# Shaping an antibody interface against a bacterial YCII-related domain

This site on a bacterial YCII-related domain-containing protein poses a problem of mixed chemistry. A partly nonpolar helical face lies among carboxylates and near the C-terminal tail, so a binder must cover hydrophobic surface without burying charge unpaired. All structures and binding effects described here are computed estimates that await experimental confirmation.

Target sequence: MADSGPAGLRSAPVSYFAVFREAGPAWEDGKGAFSQPAVNEHAAYISALADEGVVVFAGPLAGSEQGRIRVLLIADAEDENTIHACLAEDPWQRTNRIVTTSVEPWHLFVGAERLAAVHDIRA

Starting antibody Fv: VH: EVQLVESGGGLVQPGGSLRLSCAASGFTISDYAMHWVRQAPGKGLEWVAATVPRRGVTTYADSVKGRFTISADTSKNTAYLQMNSLRAEDTAVYYCARLRGRLRNGLDYWGQGTLVTVSS VL: DIQMTQSPSSLSASVGDRVTITCRASQSVYSFLAWYQQKPGKAPKLLIYSASNLESGVPSRFSGSRSGTDFTLTISSLQPEDFATYYCQQRFILYTFGQGTKVEIK

Predicted complex (target, then binder):
Amino acid sequence: MADSGPAGLRSAPVSYFAVFREAGPAWEDGKGAFSQPAVNEHAAYISALADEGVVVFAGPLAGSEQGRIRVLLIADAEDENTIHACLAEDPWQRTNRIVTTSVEPWHLFVGAERLAAVHDIRA
Amino acid sequence: EVQLVESGGGLVQPGGSLRLSCAASGFTISDYAMHWVRQAPGKGLEWVAATVPRRGVTTYADSVKGRFTISADTSKNTAYLQMNSLRAEDTAVYYCARLRGRLRNGLDYWGQGTLVTVSS
Amino acid sequence: DIQMTQSPSSLSASVGDRVTITCRASQSVYSFLAWYQQKPGKAPKLLIYSASNLESGVPSRFSGSRSGTDFTLTISSLQPEDFATYYCQQRFILYTFGQGTKVEIK
């Protein structure tokens, strides 16, 4: 149940993007994410996108260790094309180690104020 | 109107200490990352330090790491740069600047700067 | 550490000229690059963010581009108010500035 305080202070829809990614053809089976080639370059790039505010949250979904990795990434950008362009430069995506399978508008109804409070500030 | 006003600059001997202040108005400092950037006389810009007050995160250039401390007092809406073990090469105009709140990809507001001179 | 090398260090140009300033990163910084303008005695002003995006209120004669680790700031038709020093800043790992390019009247 959403916490909507008094009338006029109800949560408004906040549009972010839900991005799903999964192991691509170059993912090395039998190795976790930490053992994949170029993991440090990938991590630095994603961290830089987070510093700029394009990436809000990112992480592997449960069950990724039992099969090929699957990732949820929450993004803040002007449009889907901006997100596709940013992720295309990810060292893992450039080498087909991870692929972006969908980018979908995500209308955050619950928790929008909490997310904005932590997301809008990054060095 | 967003405004940043630096203060606390002056003449100091090598090895000395000085604390710079950056008073912010027109926005709440805890909602932004704050940076210090310096410019030696006749020289280019050099990034010095950054802080994210809400998260307690600080980052420093290698040239000042261990000697300078960036901080913020949100109750006074003011950022600080504590400079210890000062050297002649620290002589510069020191600017504070705000990182843009959304799309944190540029320093959108700067103060006027305060001059620090490190000399015998 | 990432080094940003600007060229030229200075240039002379006339009003109406097309001016090109370059900045080279010592390693990939992707598109995490900003351009600033600074006039004598003033604080810098943000012009371009994310390599190619124009900051609000900046005239359209300014543009930025990237080719690999090379970044270019272009002023398509130089105006009297554009005589200034220009700095690039990478924001990928830390926040390193280039050494600056002074644009002077010919």

Binder residues are marked HC (heavy chain) or LC (light chain) and numbered sequentially along each chain; unmarked residues belong to the target. Each round modifies the template, the best design so far, and is judged against it.

## The acidic rim and the C-terminal tail

Round 1 combines HC R102V with LC F32K. The arginine forms a salt bridge with D76, and the phenylalanine rests on Y45, A48, L49 and E52. The pair is predicted to be strongly affinity-reducing. No reliable pose emerges, plausibly because one change removes an ion pair while the other puts charge on a largely nonpolar patch.

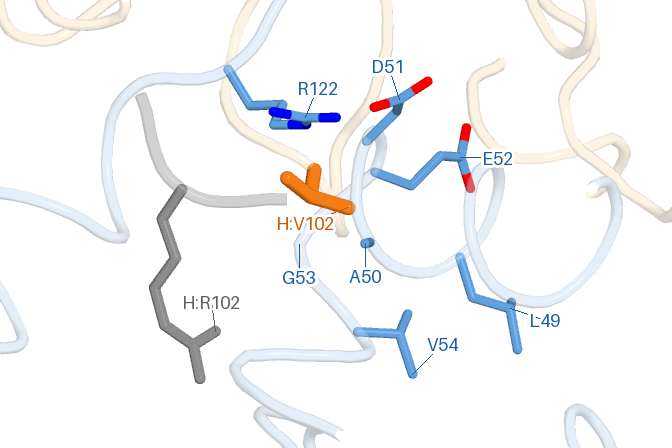
HC R102V is overlaid on the template pose near D51, E52 and R122, with the old side chain gray, the new one orange and target residues blue. Each close-up shows one of several predicted models, with close polar atoms joined by dashes; only those that persist from model to model count as bonds in the text.

Round 2 introduces HC R54W and HC R55Y. HC R54 lies against I121, while HC R55 hydrogen-bonds to that residue's backbone, close to the like-charged R122. Against the target, this form is predicted to perform far worse than the template. Its placement is uncertain; the rigid rings may fit poorly where flexible arginines could adapt.

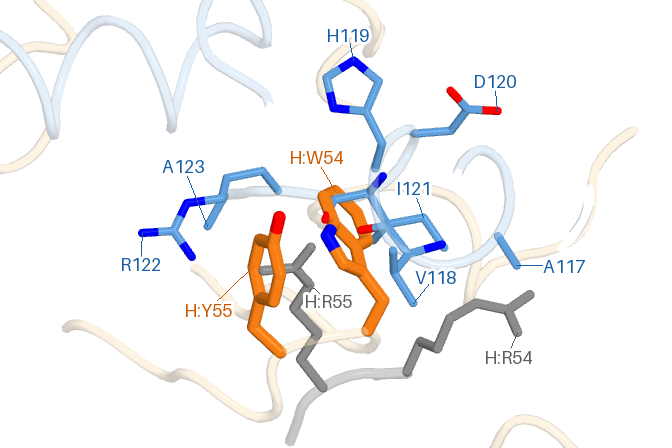
HC R54W and HC R55Y are overlaid on the template pose beside I121, R122 and A123.

Round 3 pairs HC I29V, at a position without steady contact, with HC V52T, where valine touches I121, R122 and A123. Once these changes are made, the modelled interaction is severely undermined. No dependable pose is found. Threonine keeps valine's shape but may leave a hydroxyl unsatisfied against the tail.

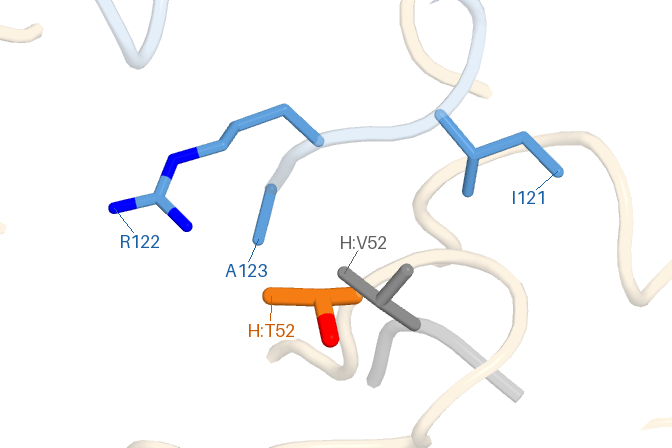
HC V52T is overlaid on the template pose with I121, R122 and A123.

Round 4 makes HC R54K and HC L103V, replacing the arginine on I121 and a leucine that grazes E52. Following these changes, the binder is expected to bind much less tightly. The model cannot place it with confidence, and the contacts do not explain so large a response to conservative changes.

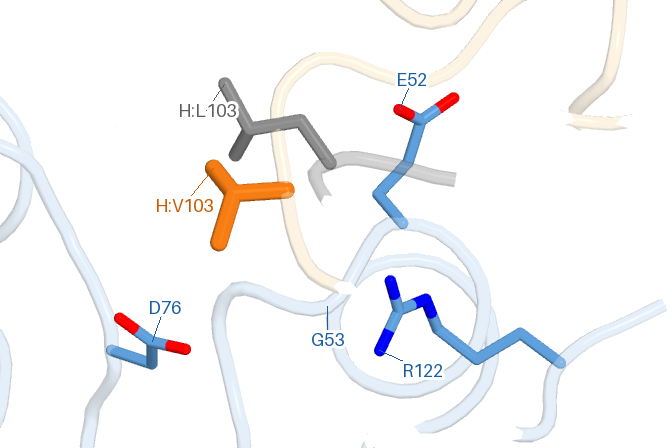
HC L103V is shown with E52, G53, D76 and R122.

Round 5 joins HC L99I to HC R102K. The leucine contacts A123, and the arginine pairs with D76. Due to these changes, the predicted interaction is greatly weakened. The pose is again unresolved. Lysine may not reproduce the guanidinium's geometry, or branching near the backbone at HC 99 may distort CDR-H3.

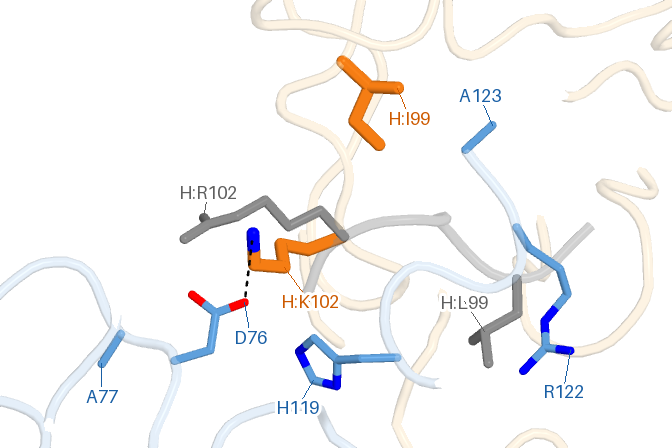
HC L99I and HC R102K are shown with D76, H119 and A123.

## The base of CDR-H3 and neighbouring loops

Round 6 tests HC G106Y alone, at a glycine with no steady target contact. The change is predicted to be affinity-enhancing and enters the template. The tyrosine lies against E52 and hydrogen-bonds to it, probably supplying both cover and a partner for the carboxylate. HC R102 now reaches D120 and HC L103 reaches G53 and A77, while some tail contacts lapse, including HC A33 with A123.

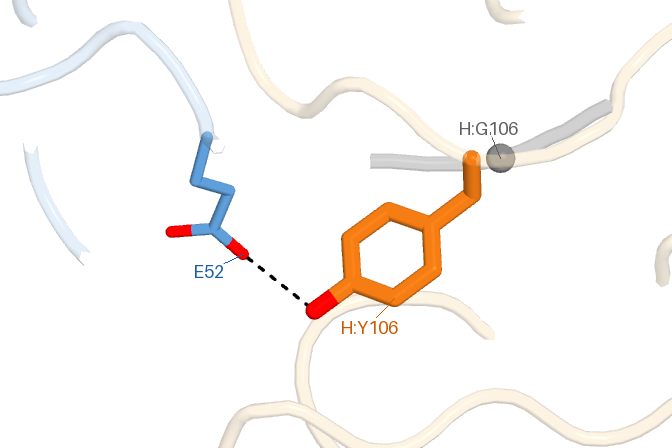
HC G106Y is shown beside E52.

Round 7 combines HC I29V, still without steady contact, with HC V52S, whose valine now touches I121 and A123. Against the target, this form is predicted to outperform the template, and both changes are kept. Neither new residue makes steady contact, but HC Y32 meets I121, and HC R54 leaves I121 for A123 and the A50 backbone. The smaller serine may let the loops resettle. The contrast with round 3 cannot be assigned to serine alone, since the template also differs.

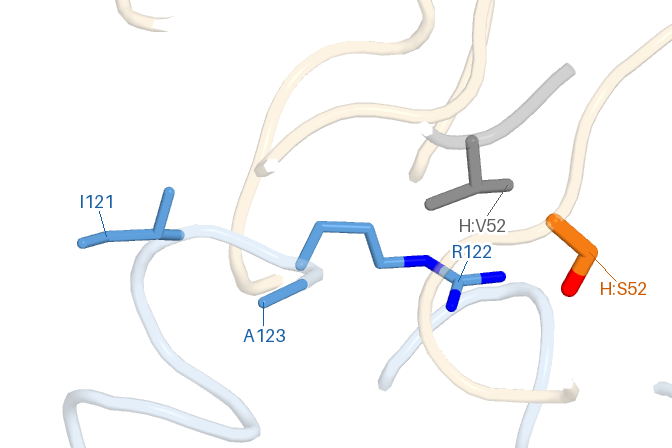
HC V52S is shown with I121, R122 and A123.

Round 8 brings HC D108E and LC I93T, neither at a position that steadily touches the target. Once they are made, the computed interaction is strengthened, and both pass into the template. The new side chains also stay clear. LC Y30 gains contact with P91, while hydrogen bonds from HC R102 to H119 and HC N105 to D51 disappear. These contacts leave the gain unexplained, and it may be indirect.

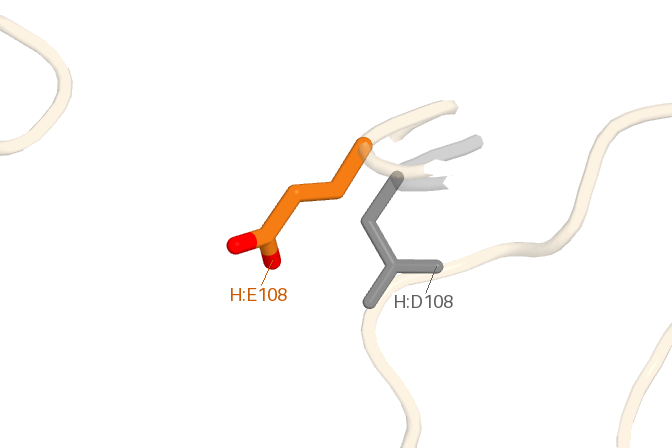
HC D108E is shown with no target residue close enough to draw.

Round 9 couples HC L99S with HC Y106G, replacing the leucine on A123 and the tyrosine on E52. Following these changes, the binder is expected to bind far less tightly. No credible pose remains. Losing the tyrosine probably costs what round 6 gained, but earlier designs held a pose with glycine, so the serine may contribute too.

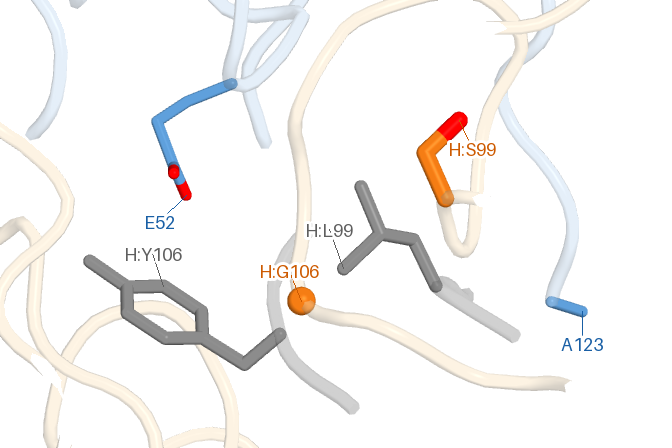
HC L99S and HC Y106G are shown with E52 and A123.

## The helical face and its flanks

Round 10 makes HC R54G. In the current template, this arginine rests on A50 and forms a salt bridge with D51. Due to the change, the predicted interaction is badly undermined. Glycine makes no steady contact, and HC D31 and HC Y32 lose I121, suggesting that the arginine both pairs a charge and steadies the adjacent loop.

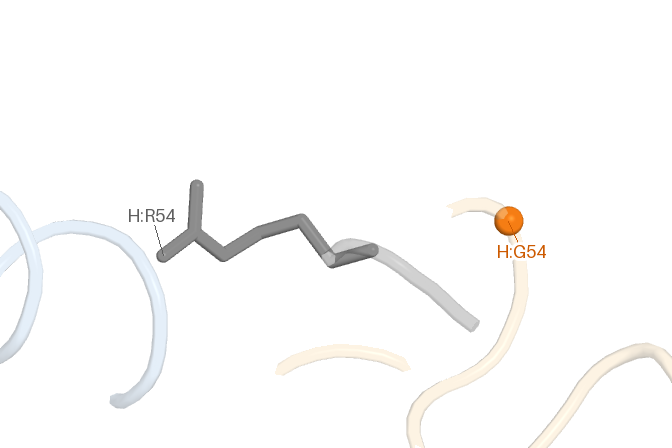
HC R54G is shown with the old binder laid onto the new pose and no target residue close enough to draw.

Round 11 makes HC R104K, where arginine bridges to E78 and shares a backbone hydrogen bond with E52. The change is predicted to be affinity-reducing. The pose shifts, leaving lysine on I121; HC L103 loses G53 and V54, and HC Y32 loses I121. Charge alone seems insufficient, perhaps because E78 requires arginine's reach and forked hydrogen bonding.

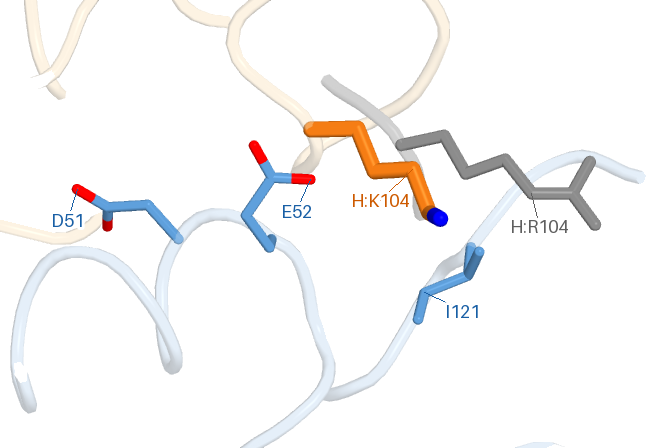
HC R104K is shown near D51, E52 and I121, with the old binder laid onto the new pose.

Round 12 pairs LC F32Q with LC S50T. The phenylalanine covers Y45, A48, L49 and E52, and the serine hydrogen-bonds to E52. Against the target, this form is predicted to fare far worse than the template. It has no trustworthy pose. As in round 1, a polar residue probably substitutes poorly for the ring, though threonine's methyl could also interfere.

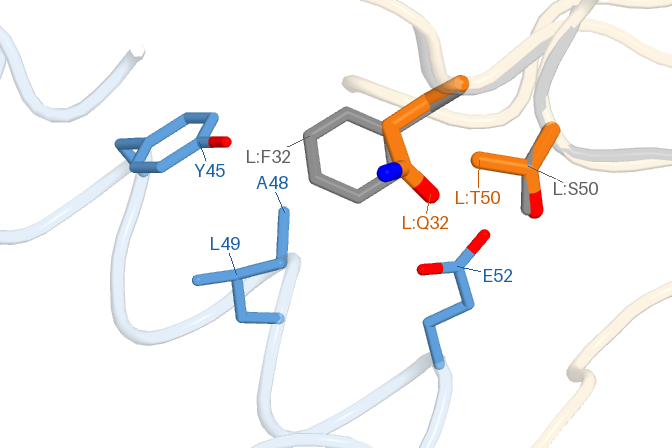
LC F32Q and LC S50T are overlaid on the template pose with Y45, A48, L49 and E52.

Round 13 makes HC S52L, at a serine without steady contact. Once it is made, the modelled interaction is greatly weakened. Leucine only brushes R122, and the pose moves, separating HC R55 from D51, HC L103 from A77 and HC N105 from the E52 backbone. The larger side chain probably crowds the tail.

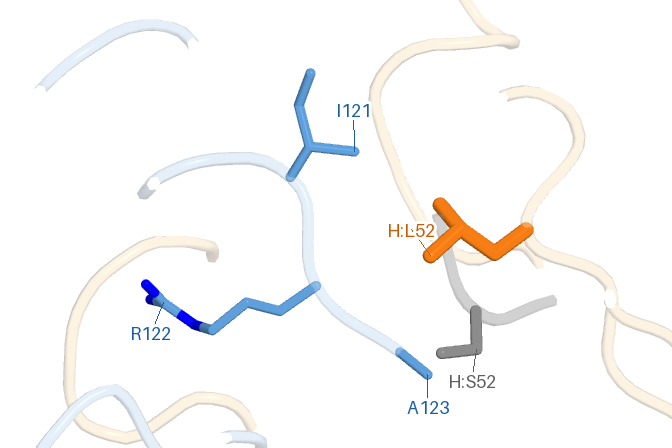
HC S52L is shown with I121, R122 and A123.

Round 14 combines LC Y30L with LC F92Y. The tyrosine lies on Y45 and P91, and the phenylalanine on A44 and A48. Following these changes, the binder is expected to bind much less tightly. No pose is well supported. Leucine may lose flat ring packing, or the added hydroxyl may find no partner beside the alanines.

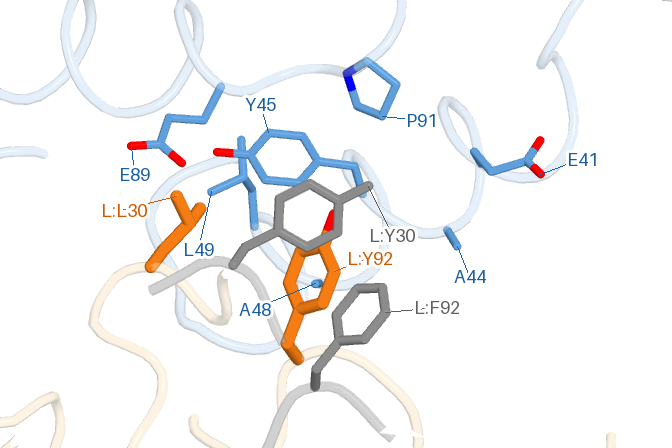
LC Y30L and LC F92Y are shown with A44, Y45, A48 and P91.

## What the target asks of a binder

The best design is that of round 8, carrying HC I29V, HC V52S, HC G106Y, HC D108E and LC I93T. It has a confidently modelled interface and is predicted to bind far better than the starting antibody.

Final sequence: VH: EVQLVESGGGLVQPGGSLRLSCAASGFTVSDYAMHWVRQAPGKGLEWVAATSPRRGVTTYADSVKGRFTISADTSKNTAYLQMNSLRAEDTAVYYCARLRGRLRNYLEYWGQGTLVTVSS VL: DIQMTQSPSSLSASVGDRVTITCRASQSVYSFLAWYQQKPGKAPKLLIYSASNLESGVPSRFSGSRSGTDFTLTISSLQPEDFATYYCQQRFTLYTFGQGTKVEIK

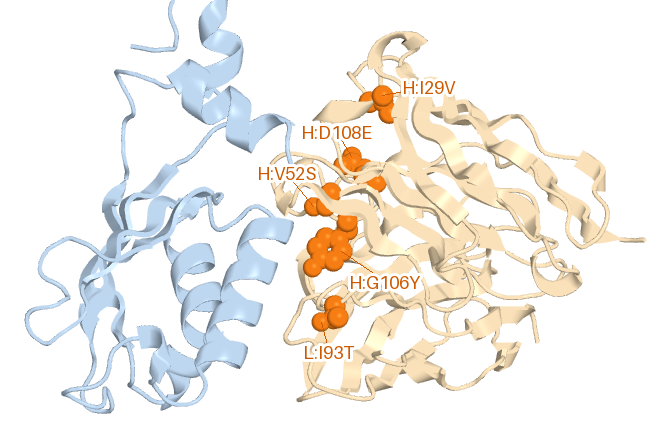
The final complex shows the target in pale blue and the binder in pale orange, with side chains that differ from the start as orange spheres.

The predictions favor arginines facing the acidic rim: HC R54 and HC R55 at D51, HC R102 at D76 and D120, and HC R104 at E78. E52 is the hub, engaged by HC Y106, LC S50 and the CDR-H3 backbone. Aromatic rings at LC 30, 32 and 92 cover the helix, while HC L99 and HC L103 supply aliphatic contact with A123 and around V54.

Single changes give the clearest guidance: keep tyrosine at HC 106, and avoid glycine at HC 54, lysine at HC 104 and bulk at HC 52. Less firmly, since the changes came in pairs, the predictions disfavor trading the other arginines away or placing polar side chains on the helix's nonpolar patch.